Engineer: The target is a thioredoxin-like fold domain-containing protein from Piscirickettsiaceae.

Target sequence: MKKTLLTLLLALMPWTLQAESPRWYVVLFVVDGCHFCEMMRERVIKPMIITGALPRQQFYEINMTRKGEWFYFDPMNAYLQKRDLYKHYDLGLFPTTVILDDRANLIGPKLVGITTAEKFRQKLKTALDKLEKTHRSPSEETRHAPTAHSRP

Starting minibinder sequence: DDDDEAVFGAYFMKRGERYEITIYRNKKTGKRTVILRSDKGVYVQTFDDDDDDDLLPRALLFLRAVD

This is the structural model for those sequences.
């Protein structure tokens, strides 16, 4: 009876190591009346989604105009006020682009403002390409030797 | 100067006022000009070419200066 339960738990462990959620997110913070934000959306983000350089499912645009607004923030899997994101990411300038891991921690620095659309697109693509190389199969690398650092 | 190109742009609001920061770089000299525009006027500052191309610290100084 107890040996059977222990054997069942061991048989389930490989399933719990399988990562199904996104390993990273790109979040674009914008406000109303921001023409640089529109340039980022139209000349950087949309082209990168169309070409597949930025997966649509991993991209979120969040309008920060109303600080008291409650909303669902997917990278944290939580409802929070926009004001909480202002504090958490020290937001103040727009647009601001962040790359987040699956715990909503910054991967690299905040990308504040926009340069030229071409230079910004290249910078973002380079960062995402680096992520794809580093995070392509993290569960496979940790499958046989789990440690306290076995995360993506 | 006719050789200036926009190399940074950002927007913010503070105390109900709209602000826009644009940074230009002169192609010949490498000098950077920061322009802050608002309803209350325009602030302009020019500086020599920096060792790093990180424009964030300069934009943050303008954000704090309108406090």
């Amino acid at each position: 009876m107890k040996k059977t339960l222990l054997t069942l738990l061991l048989a389930l462990m490989p399933w719990t190591l399988q990562a199904e959620s996104p390993r990273w997110y790109v979040v674009l913070f914008v406000v109303d009346g921001c023409h640089f934000c529109e340039m980022m959306r139209e000349r950087v983000i949309k082209p990168m989604i169309i070409t597949g350089a930025l997966p649509r499912q991993q991209f979120y645009e969040i309008n920060m105009t109303r600080k008291g607004e409650w909303f669902y923030f997917d990278p944290m899997n939580a409802y929070l006020q926009k004001r909480d994101l202002y504090k958490h990411y020290d937001l103040g300038l727009f647009p601001t682009t962040v790359i987040l891991d699956d715990r909503a921690n910054l991967i690299g620095p905040k990308l504040v403002g926009i340069t030229t659309a071409e230079k910004f697109r290249q910078k973002l693509k380079t960062a995402l390409d680096k992520l794809e190389k580093t995070h392509r199969s993290p569960s496979e690398e940790t499958r046989h030797a789990p440690t306290a650092h076995s995360r993506p | 100067d006719d050789d200036d190109e926009a190399v940074f742009g950002a927007y913010f609001m503070k105390r109900g006022e709209r602000y826009e920061i644009t940074i230009y770089r002169n192609k010949k000299t490498g000098k950077r000009t920061v322009i802050l525009r608002s309803d209350k006027g325009v602030y302009v500052q020019t500086f020599d070419d920096d060792d790093d191309d990180d424009l964030l610290p300069r934009a943050l100084l303008f954000l704090r200066a309108v406090d």

Analyst: Every structure and outcome here comes from computation, with nothing measured in an assay.

Engineer: The first mutant changes the binder's first strand: phenylalanine 8 to methionine, alanine 10 to leucine and phenylalanine 12 to glycine. Phe8 rests on the target's Val112 and Gly113, and the other two on its Leu93. How does it fare against the starting design?

Analyst: It is predicted to fare worse, with no reliable placement on the target. Glycine removes a contacting side chain and tends to loosen a strand, which may contribute, but the three mutations can't be judged separately here.

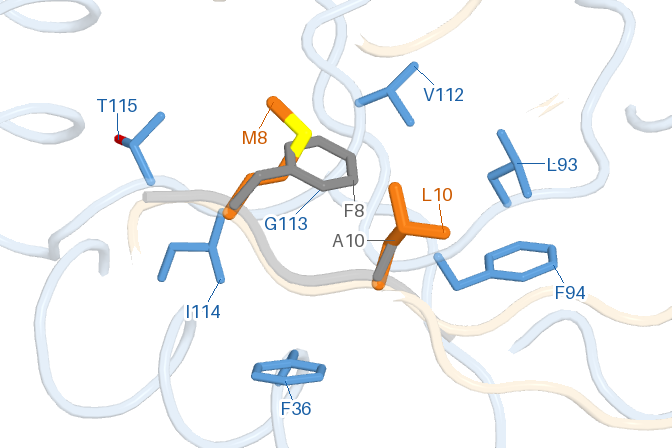
Alanine 10 to leucine and phenylalanine 8 to methionine, with old side chains gray, new ones orange, and target residues including Leu93, Val112 and Gly113 blue. In every panel, a dashed line is a polar contact in that particular model; the description keeps to bonds found in a majority of the models.

Engineer: On the same strand, take valine 7 to lysine, phenylalanine 8 to tyrosine and tyrosine 11 to phenylalanine. Val7 grazes the target's Ile114 and Thr115, while Tyr11 lies against its Val31 and Cys34 and shares a backbone hydrogen bond with its Phe94. Does affinity improve?

Analyst: No, predicted affinity is poorer, and the new contacts are uncertain. The added charge at 7 or the hydroxyl at 8 might suit this largely nonpolar surface badly, though no single mutation can be blamed.

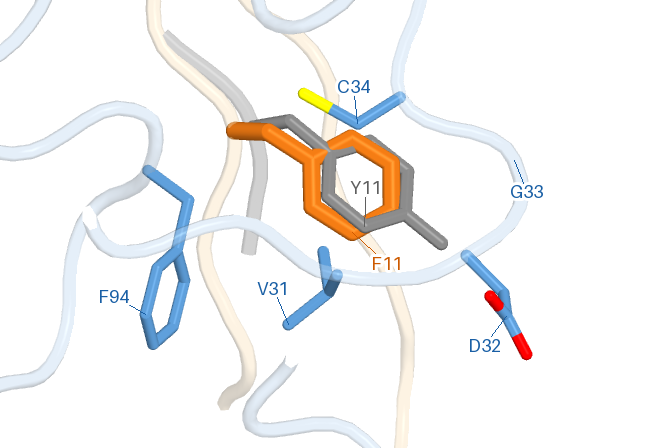
Tyrosine 11 to phenylalanine, beside the target's Val31, Cys34 and Phe94.

Engineer: The binder's Gly9 makes a backbone hydrogen bond with the target's Ile114. Glycine 9 to proline: good or bad for binding?

Analyst: Bad; predicted binding drops, and no dependable pose emerges. Proline lacks the amide hydrogen and restricts the backbone, so it probably disrupts the strand's pairing with the target.

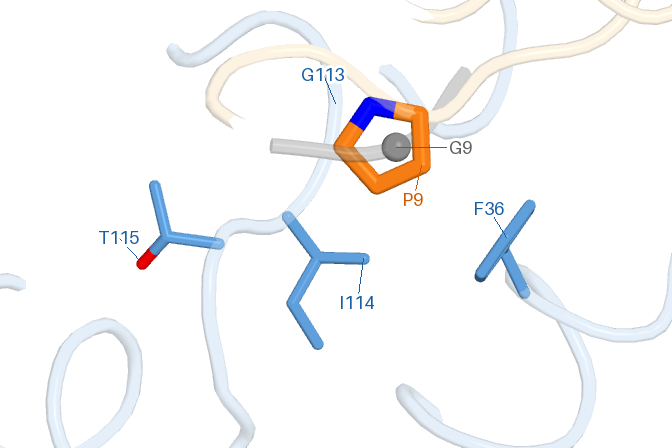
Glycine 9 to proline, near the target's Gly113, Ile114 and Thr115.

Engineer: Leu55, in the binder's helix, has no consistent contact with the target. How does leucine 55 to histidine compare?

Analyst: It fares better in the prediction and becomes the best design so far. His55 brushes the target's Thr115, while the binder's Glu20 stops packing against the target's His35. Such small shifts don't really explain the gain.

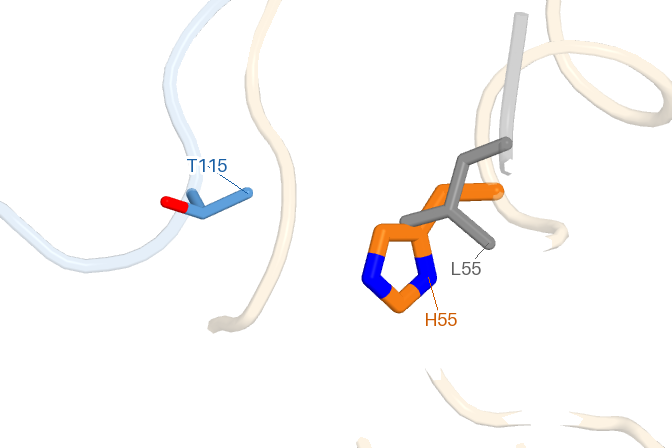
Leucine 55 to histidine, with the target's Thr115.

Engineer: With His55 kept, does alanine 10 to asparagine give better affinity? Ala10 sits against the target's Leu93.

Analyst: No, computed affinity is far poorer, and the binder's placement is unclear. The likely problem is a polar amide pressed against a leucine side chain that offers it no hydrogen bonds.

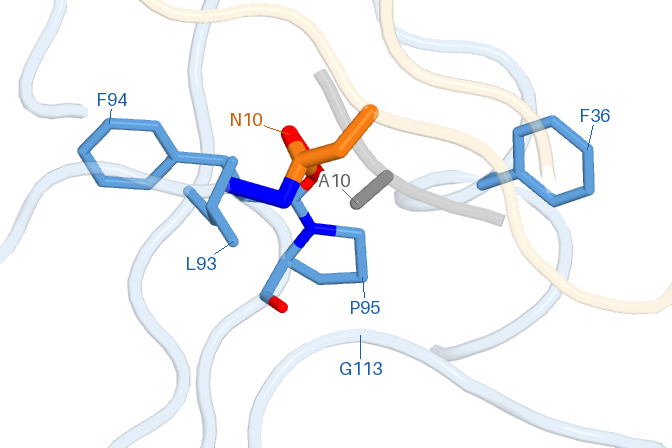
Alanine 10 to asparagine, among the target's Phe36, Leu93 and Phe94.

Engineer: At that same contact with the target's Leu93, is alanine 10 to glutamate a good idea?

Analyst: A bad one; predicted binding falls steeply. There is no trustworthy pose to inspect, but burying a carboxylate among nonpolar groups would cost it its surrounding water with little in return.

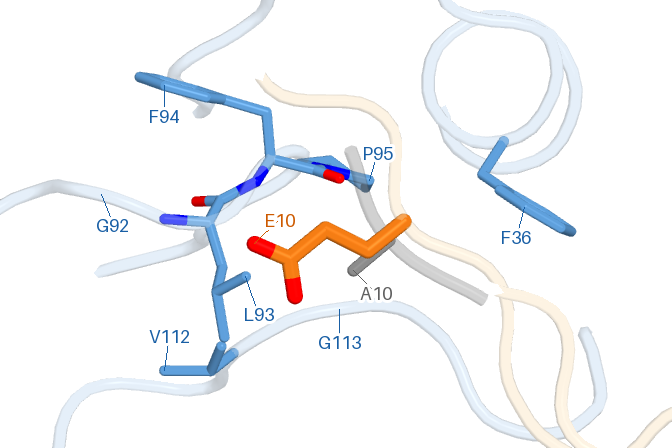
Alanine 10 to glutamate, overlaid on the earlier design's pose, near the target's Phe36, Leu93 and Val112.

Engineer: The binder's Tyr11 now covers the target's Val31, Gly33 and Cys34, with its backbone bonded to the target's Phe94. How does tyrosine 11 to arginine fare?

Analyst: Far worse, by the prediction, and the contacts can't be assigned. That target loop probably favors a broad aromatic ring over a flexible, charged chain.

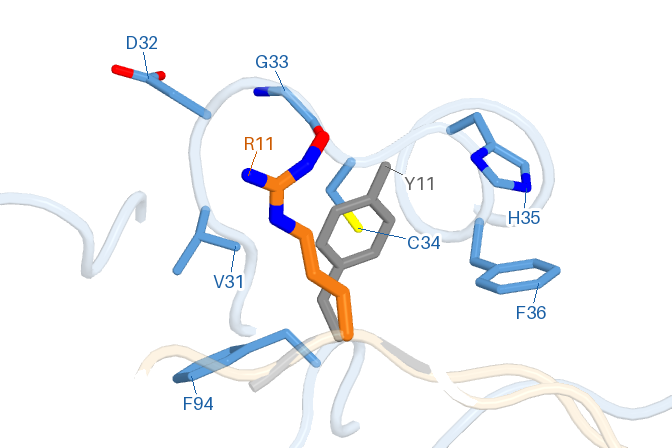
Tyrosine 11 to arginine, by the target's Val31, Gly33, Cys34 and Phe94.

Engineer: Consider phenylalanine 8 to asparagine, alanine 10 to glutamate and leucine 60 to asparagine together. Phe8 meets the target's Val112 and Gly113, and Ala10 its Leu93, which Leu60 just reaches from the binder's helix. Is affinity better?

Analyst: No, it is expected to be far poorer, with no settled arrangement of the complex. Three nonpolar side chains turn polar at once. Glutamate 10 is already very costly alone, so this says little about either asparagine.

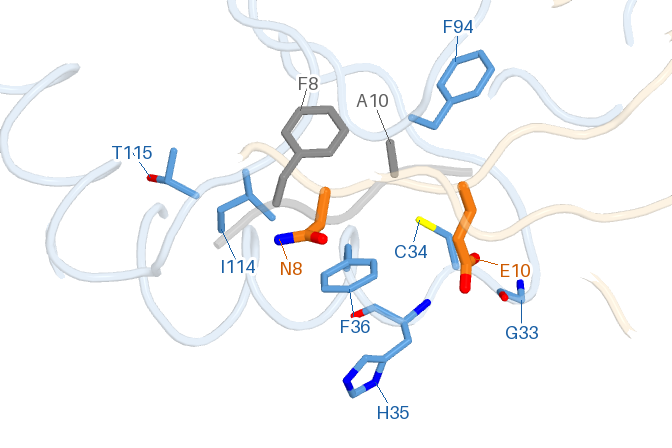
Alanine 10 to glutamate and phenylalanine 8 to asparagine, with the target's Phe36, Phe94 and Ile114.

Engineer: What about leucine 60 to methionine alone, at that light contact with the target's Leu93: good or bad?

Analyst: Neither, really. Predicted binding holds steady, so Leu60 stays. Met60 leans more fully on the target's Leu93, but apparently either hydrophobic side chain serves about equally well.

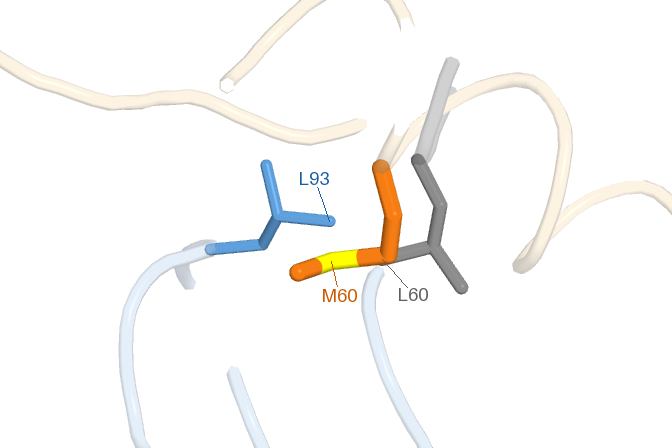
Leucine 60 to methionine, beside the target's Leu93.

Engineer: How does a mutant with alanine 6 to serine, glycine 9 to proline and tyrosine 11 to asparagine fare? Ala6 skims the target's Thr116, while Gly9 and Tyr11 make the backbone bonds to its Ile114 and Phe94.

Analyst: It is computed to fare far worse, and its pose is unreliable. Proline 9 is harmful by itself, and losing the ring at 11 plausibly adds to that, although the shares are unknown.

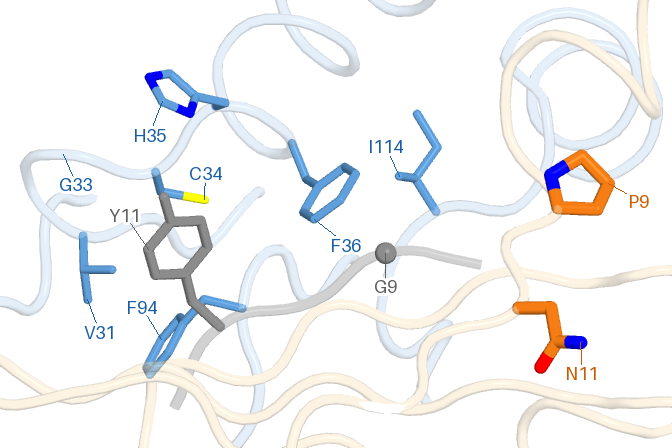
Tyrosine 11 to asparagine and glycine 9 to proline, overlaid on the earlier design's pose, with the target's Val31, Cys34, Phe94 and Ile114.

Engineer: The binder's Val7 only grazes the target's Ile114, Thr115 and Thr116. Does valine 7 to phenylalanine raise affinity?

Analyst: No, modelled affinity is poorer, and there are no dependable contacts to explain why. Valine's branched shape favors strands, so it may be supporting the binder's own structure.

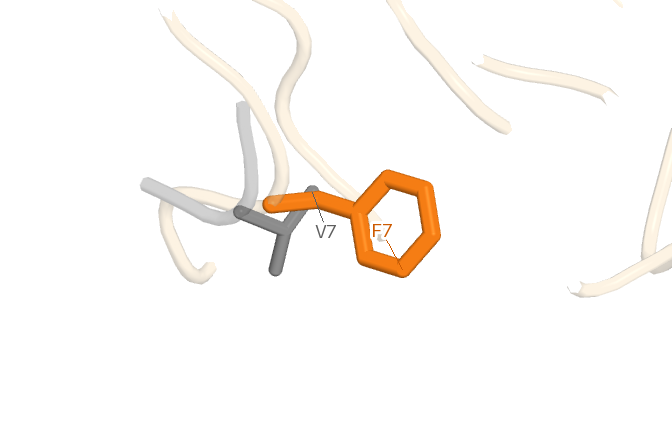
Valine 7 to phenylalanine, with no target residue near enough to draw.

Engineer: Back in the binder's helix, His55 lightly touches the target's Thr115. Histidine 55 to methionine: good idea or bad?

Analyst: Bad; predicted binding drops, and the docking becomes uncertain. Histidine outperforms both leucine and methionine, which suggests that this peripheral position prefers some polarity.

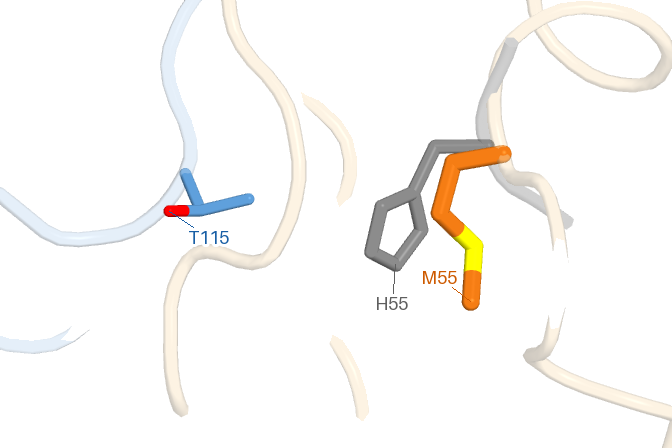
Histidine 55 to methionine, next to the target's Thr115.

Engineer: Ile21, on the binder's second strand, makes a glancing contact with the target's Phe36. How does isoleucine 21 to valine compare with the best design so far?

Analyst: It is predicted to fare worse, with no clear pose. Removing one carbon might loosen the binder's own packing, but the contacts don't settle the cause.

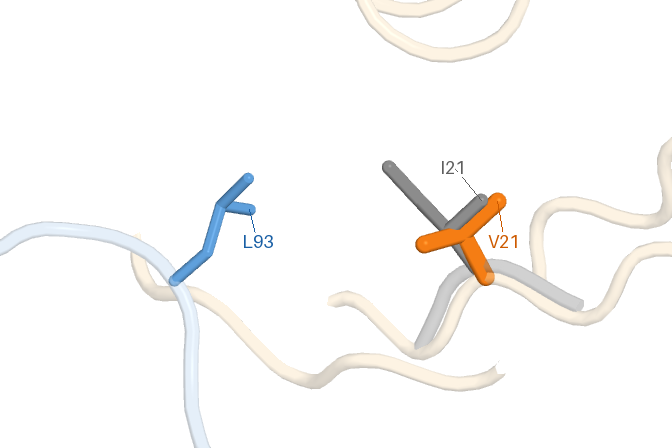
Isoleucine 21 to valine, with the target's Leu93.

Engineer: Does alanine 10 to leucine, this time alone, give better affinity? The alanine's contact is still the target's Leu93.

Analyst: Yes, far better predicted affinity, and Leu10 joins His55 in the best design so far. It lightly touches the target's Phe36, Leu93, Phe94, Val112 and Gly113. It probably fills a hydrophobic hollow that alanine leaves partly empty and that rejects asparagine and glutamate. The first mutant also contains Leu10, so its loss likely involves the accompanying mutations at 8 and 12.

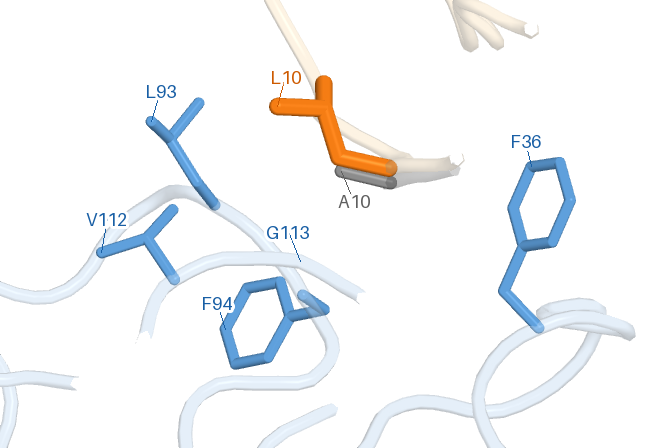
Alanine 10 to leucine, amid the target's Phe36, Leu93, Phe94, Val112 and Gly113.

Engineer: The binder's Phe12 also lies on the target's Leu93. Is phenylalanine 12 to leucine good or bad for binding?

Analyst: Bad; computed binding drops sharply. Leu12 still meets that leucine, and the binder's Met13 even gains packing against the target's Val31 and Phe94 and a backbone hydrogen bond to its Gly92. However, the binder's Leu63 loses its contact with the target's Leu93. The larger ring may organize the packing there in a way the added contacts can't replace.

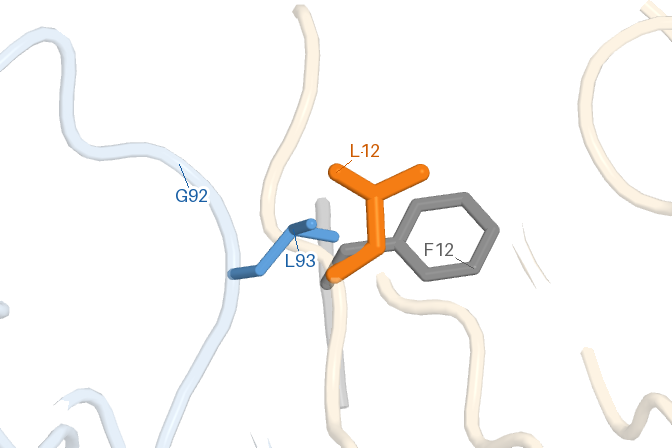
Phenylalanine 12 to leucine, by the target's Gly92 and Leu93.

Engineer: How does phenylalanine 12 to histidine fare, putting a different ring by the target's Leu93?

Analyst: Far worse in the prediction, without a credible placement. Leucine is hydrophobic and histidine aromatic, yet neither suffices, so the position seems to need phenylalanine's combination of size, flatness and nonpolar surface.

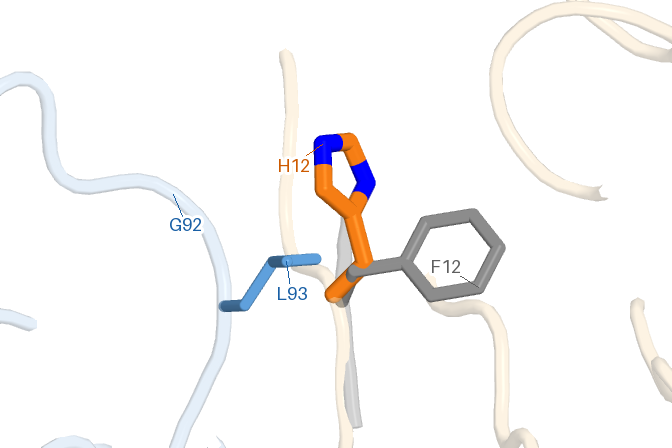
Phenylalanine 12 to histidine, by the target's Gly92 and Leu93.

Engineer: Take aspartate 2 to proline in a loop, glycine 41 to arginine in the fourth strand and leucine 63 to methionine in the helix. Only Leu63 has a steady target contact, with Leu93. Does affinity improve?

Analyst: Yes, predicted affinity is better, and all three carry forward. Met63 stays against the target's Leu93, while Pro2 and Arg41 make no lasting contact. Flexible methionine may fit more comfortably, or the others may help the fold; the contacts don't tell us which.

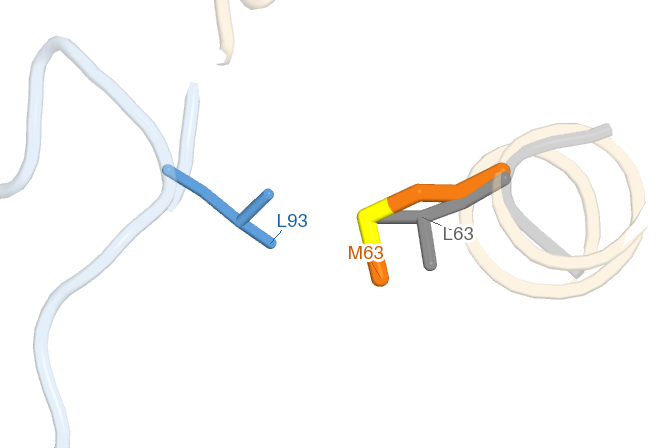
Leucine 63 to methionine, beside the target's Leu93.

Engineer: The binder's Phe8 still covers the target's Val112 and Gly113. Phenylalanine 8 to serine: good idea or bad?

Analyst: Bad; expected binding falls a long way, and the pose is in doubt. The target's glycine leaves backbone exposed for a ring to lie on, and serine is probably too small and polar to cover it.

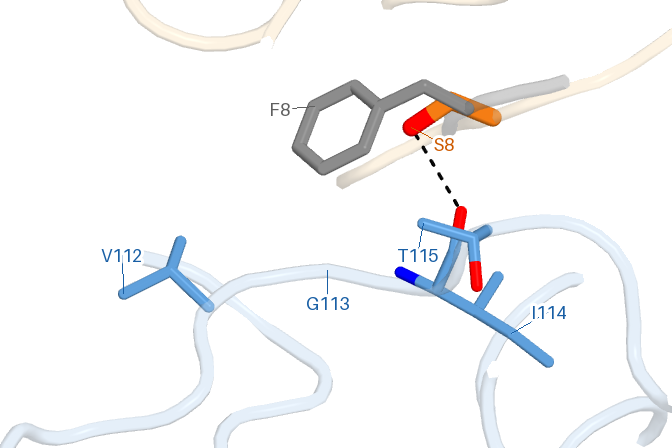
Phenylalanine 8 to serine, near the target's Val112, Gly113 and Ile114.

Engineer: How do alanine 6 to methionine, tyrosine 11 to phenylalanine and tyrosine 43 to glutamate fare together? Ala6 grazes the target's Thr116, Tyr11 rests on its Val31, Cys34 and Phe94, and Tyr43, on the binder's fourth strand, has no regular contact.

Analyst: They are predicted to fare better, and all three are kept. Met6 packs against Phe36 and Met39 in a target helix. Phe11 preserves tyrosine's packing and the backbone bond to the target's Phe94, so the hydroxyl looks dispensable, and Glu43 makes no steady contact. The new hydrophobic contact at 6 is a plausible reason, but no mutant isolates it.

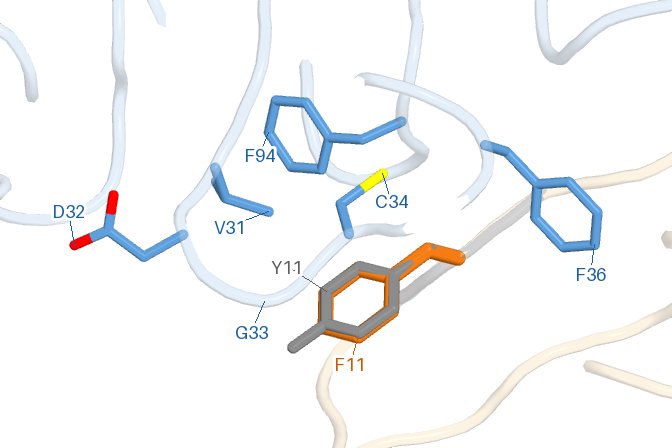
Tyrosine 11 to phenylalanine, with the target's Val31, Cys34, Phe36 and Phe94.

Engineer: Which design is best overall?

Analyst: That one. It differs from the start by Pro2, Met6, Leu10, Phe11, Arg41, Glu43, His55 and Met63, and is predicted to bind far better, with a confidently modelled interface.

Final sequence: DPDDEMVFGLFFMKRGERYEITIYRNKKTGKRTVILRSDKRVEVQTFDDDDDDDHLPRALLFMRAVD

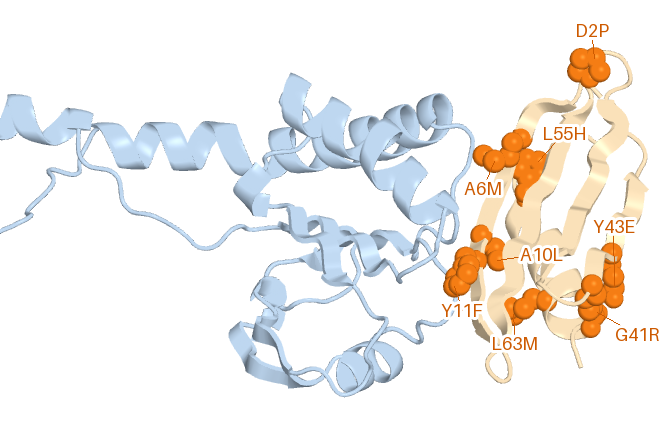
The whole final complex, with the target pale blue, the binder pale orange and side chains that differ from the start as orange spheres.

Engineer: What does this target want from a binder?

Analyst: The predictions favor a strand that bonds to the target's backbone and covers the surrounding surface with hydrophobic side chains. The binder's Gly9 and Phe11 make those bonds, to the target's Ile114 and Phe94. Phenylalanine suits position 8, over the target's Val112 and Gly113, and position 12, on its Leu93. Leucine at 10, also on that Leu93, gives the clearest gain from a single mutation, and position 11 favors an aromatic ring over the target's Val31 and Cys34.

Around that strand, the binder's Met6 reaches the target's Phe36 and Met39, while its Leu56 and Met63 meet the target's Val112 and Leu93. Histidine is the best residue tried at 55, and 60 accepts leucine or methionine. In the final model, the binder's Arg18, Glu20 and Asp53 also hydrogen-bond to the target's Asp32, His35 and Lys119, respectively, and its Glu20 and Thr22 rest on the target's Phe36, though no mutant changes those positions.

The predictions argue against proline at 9, polar or charged replacements at 8, 10 and 11, and leucine or histidine at 12. They also favor keeping Val7 and Ile21, where the substitutions tried are costly even though those binder residues hardly touch the target.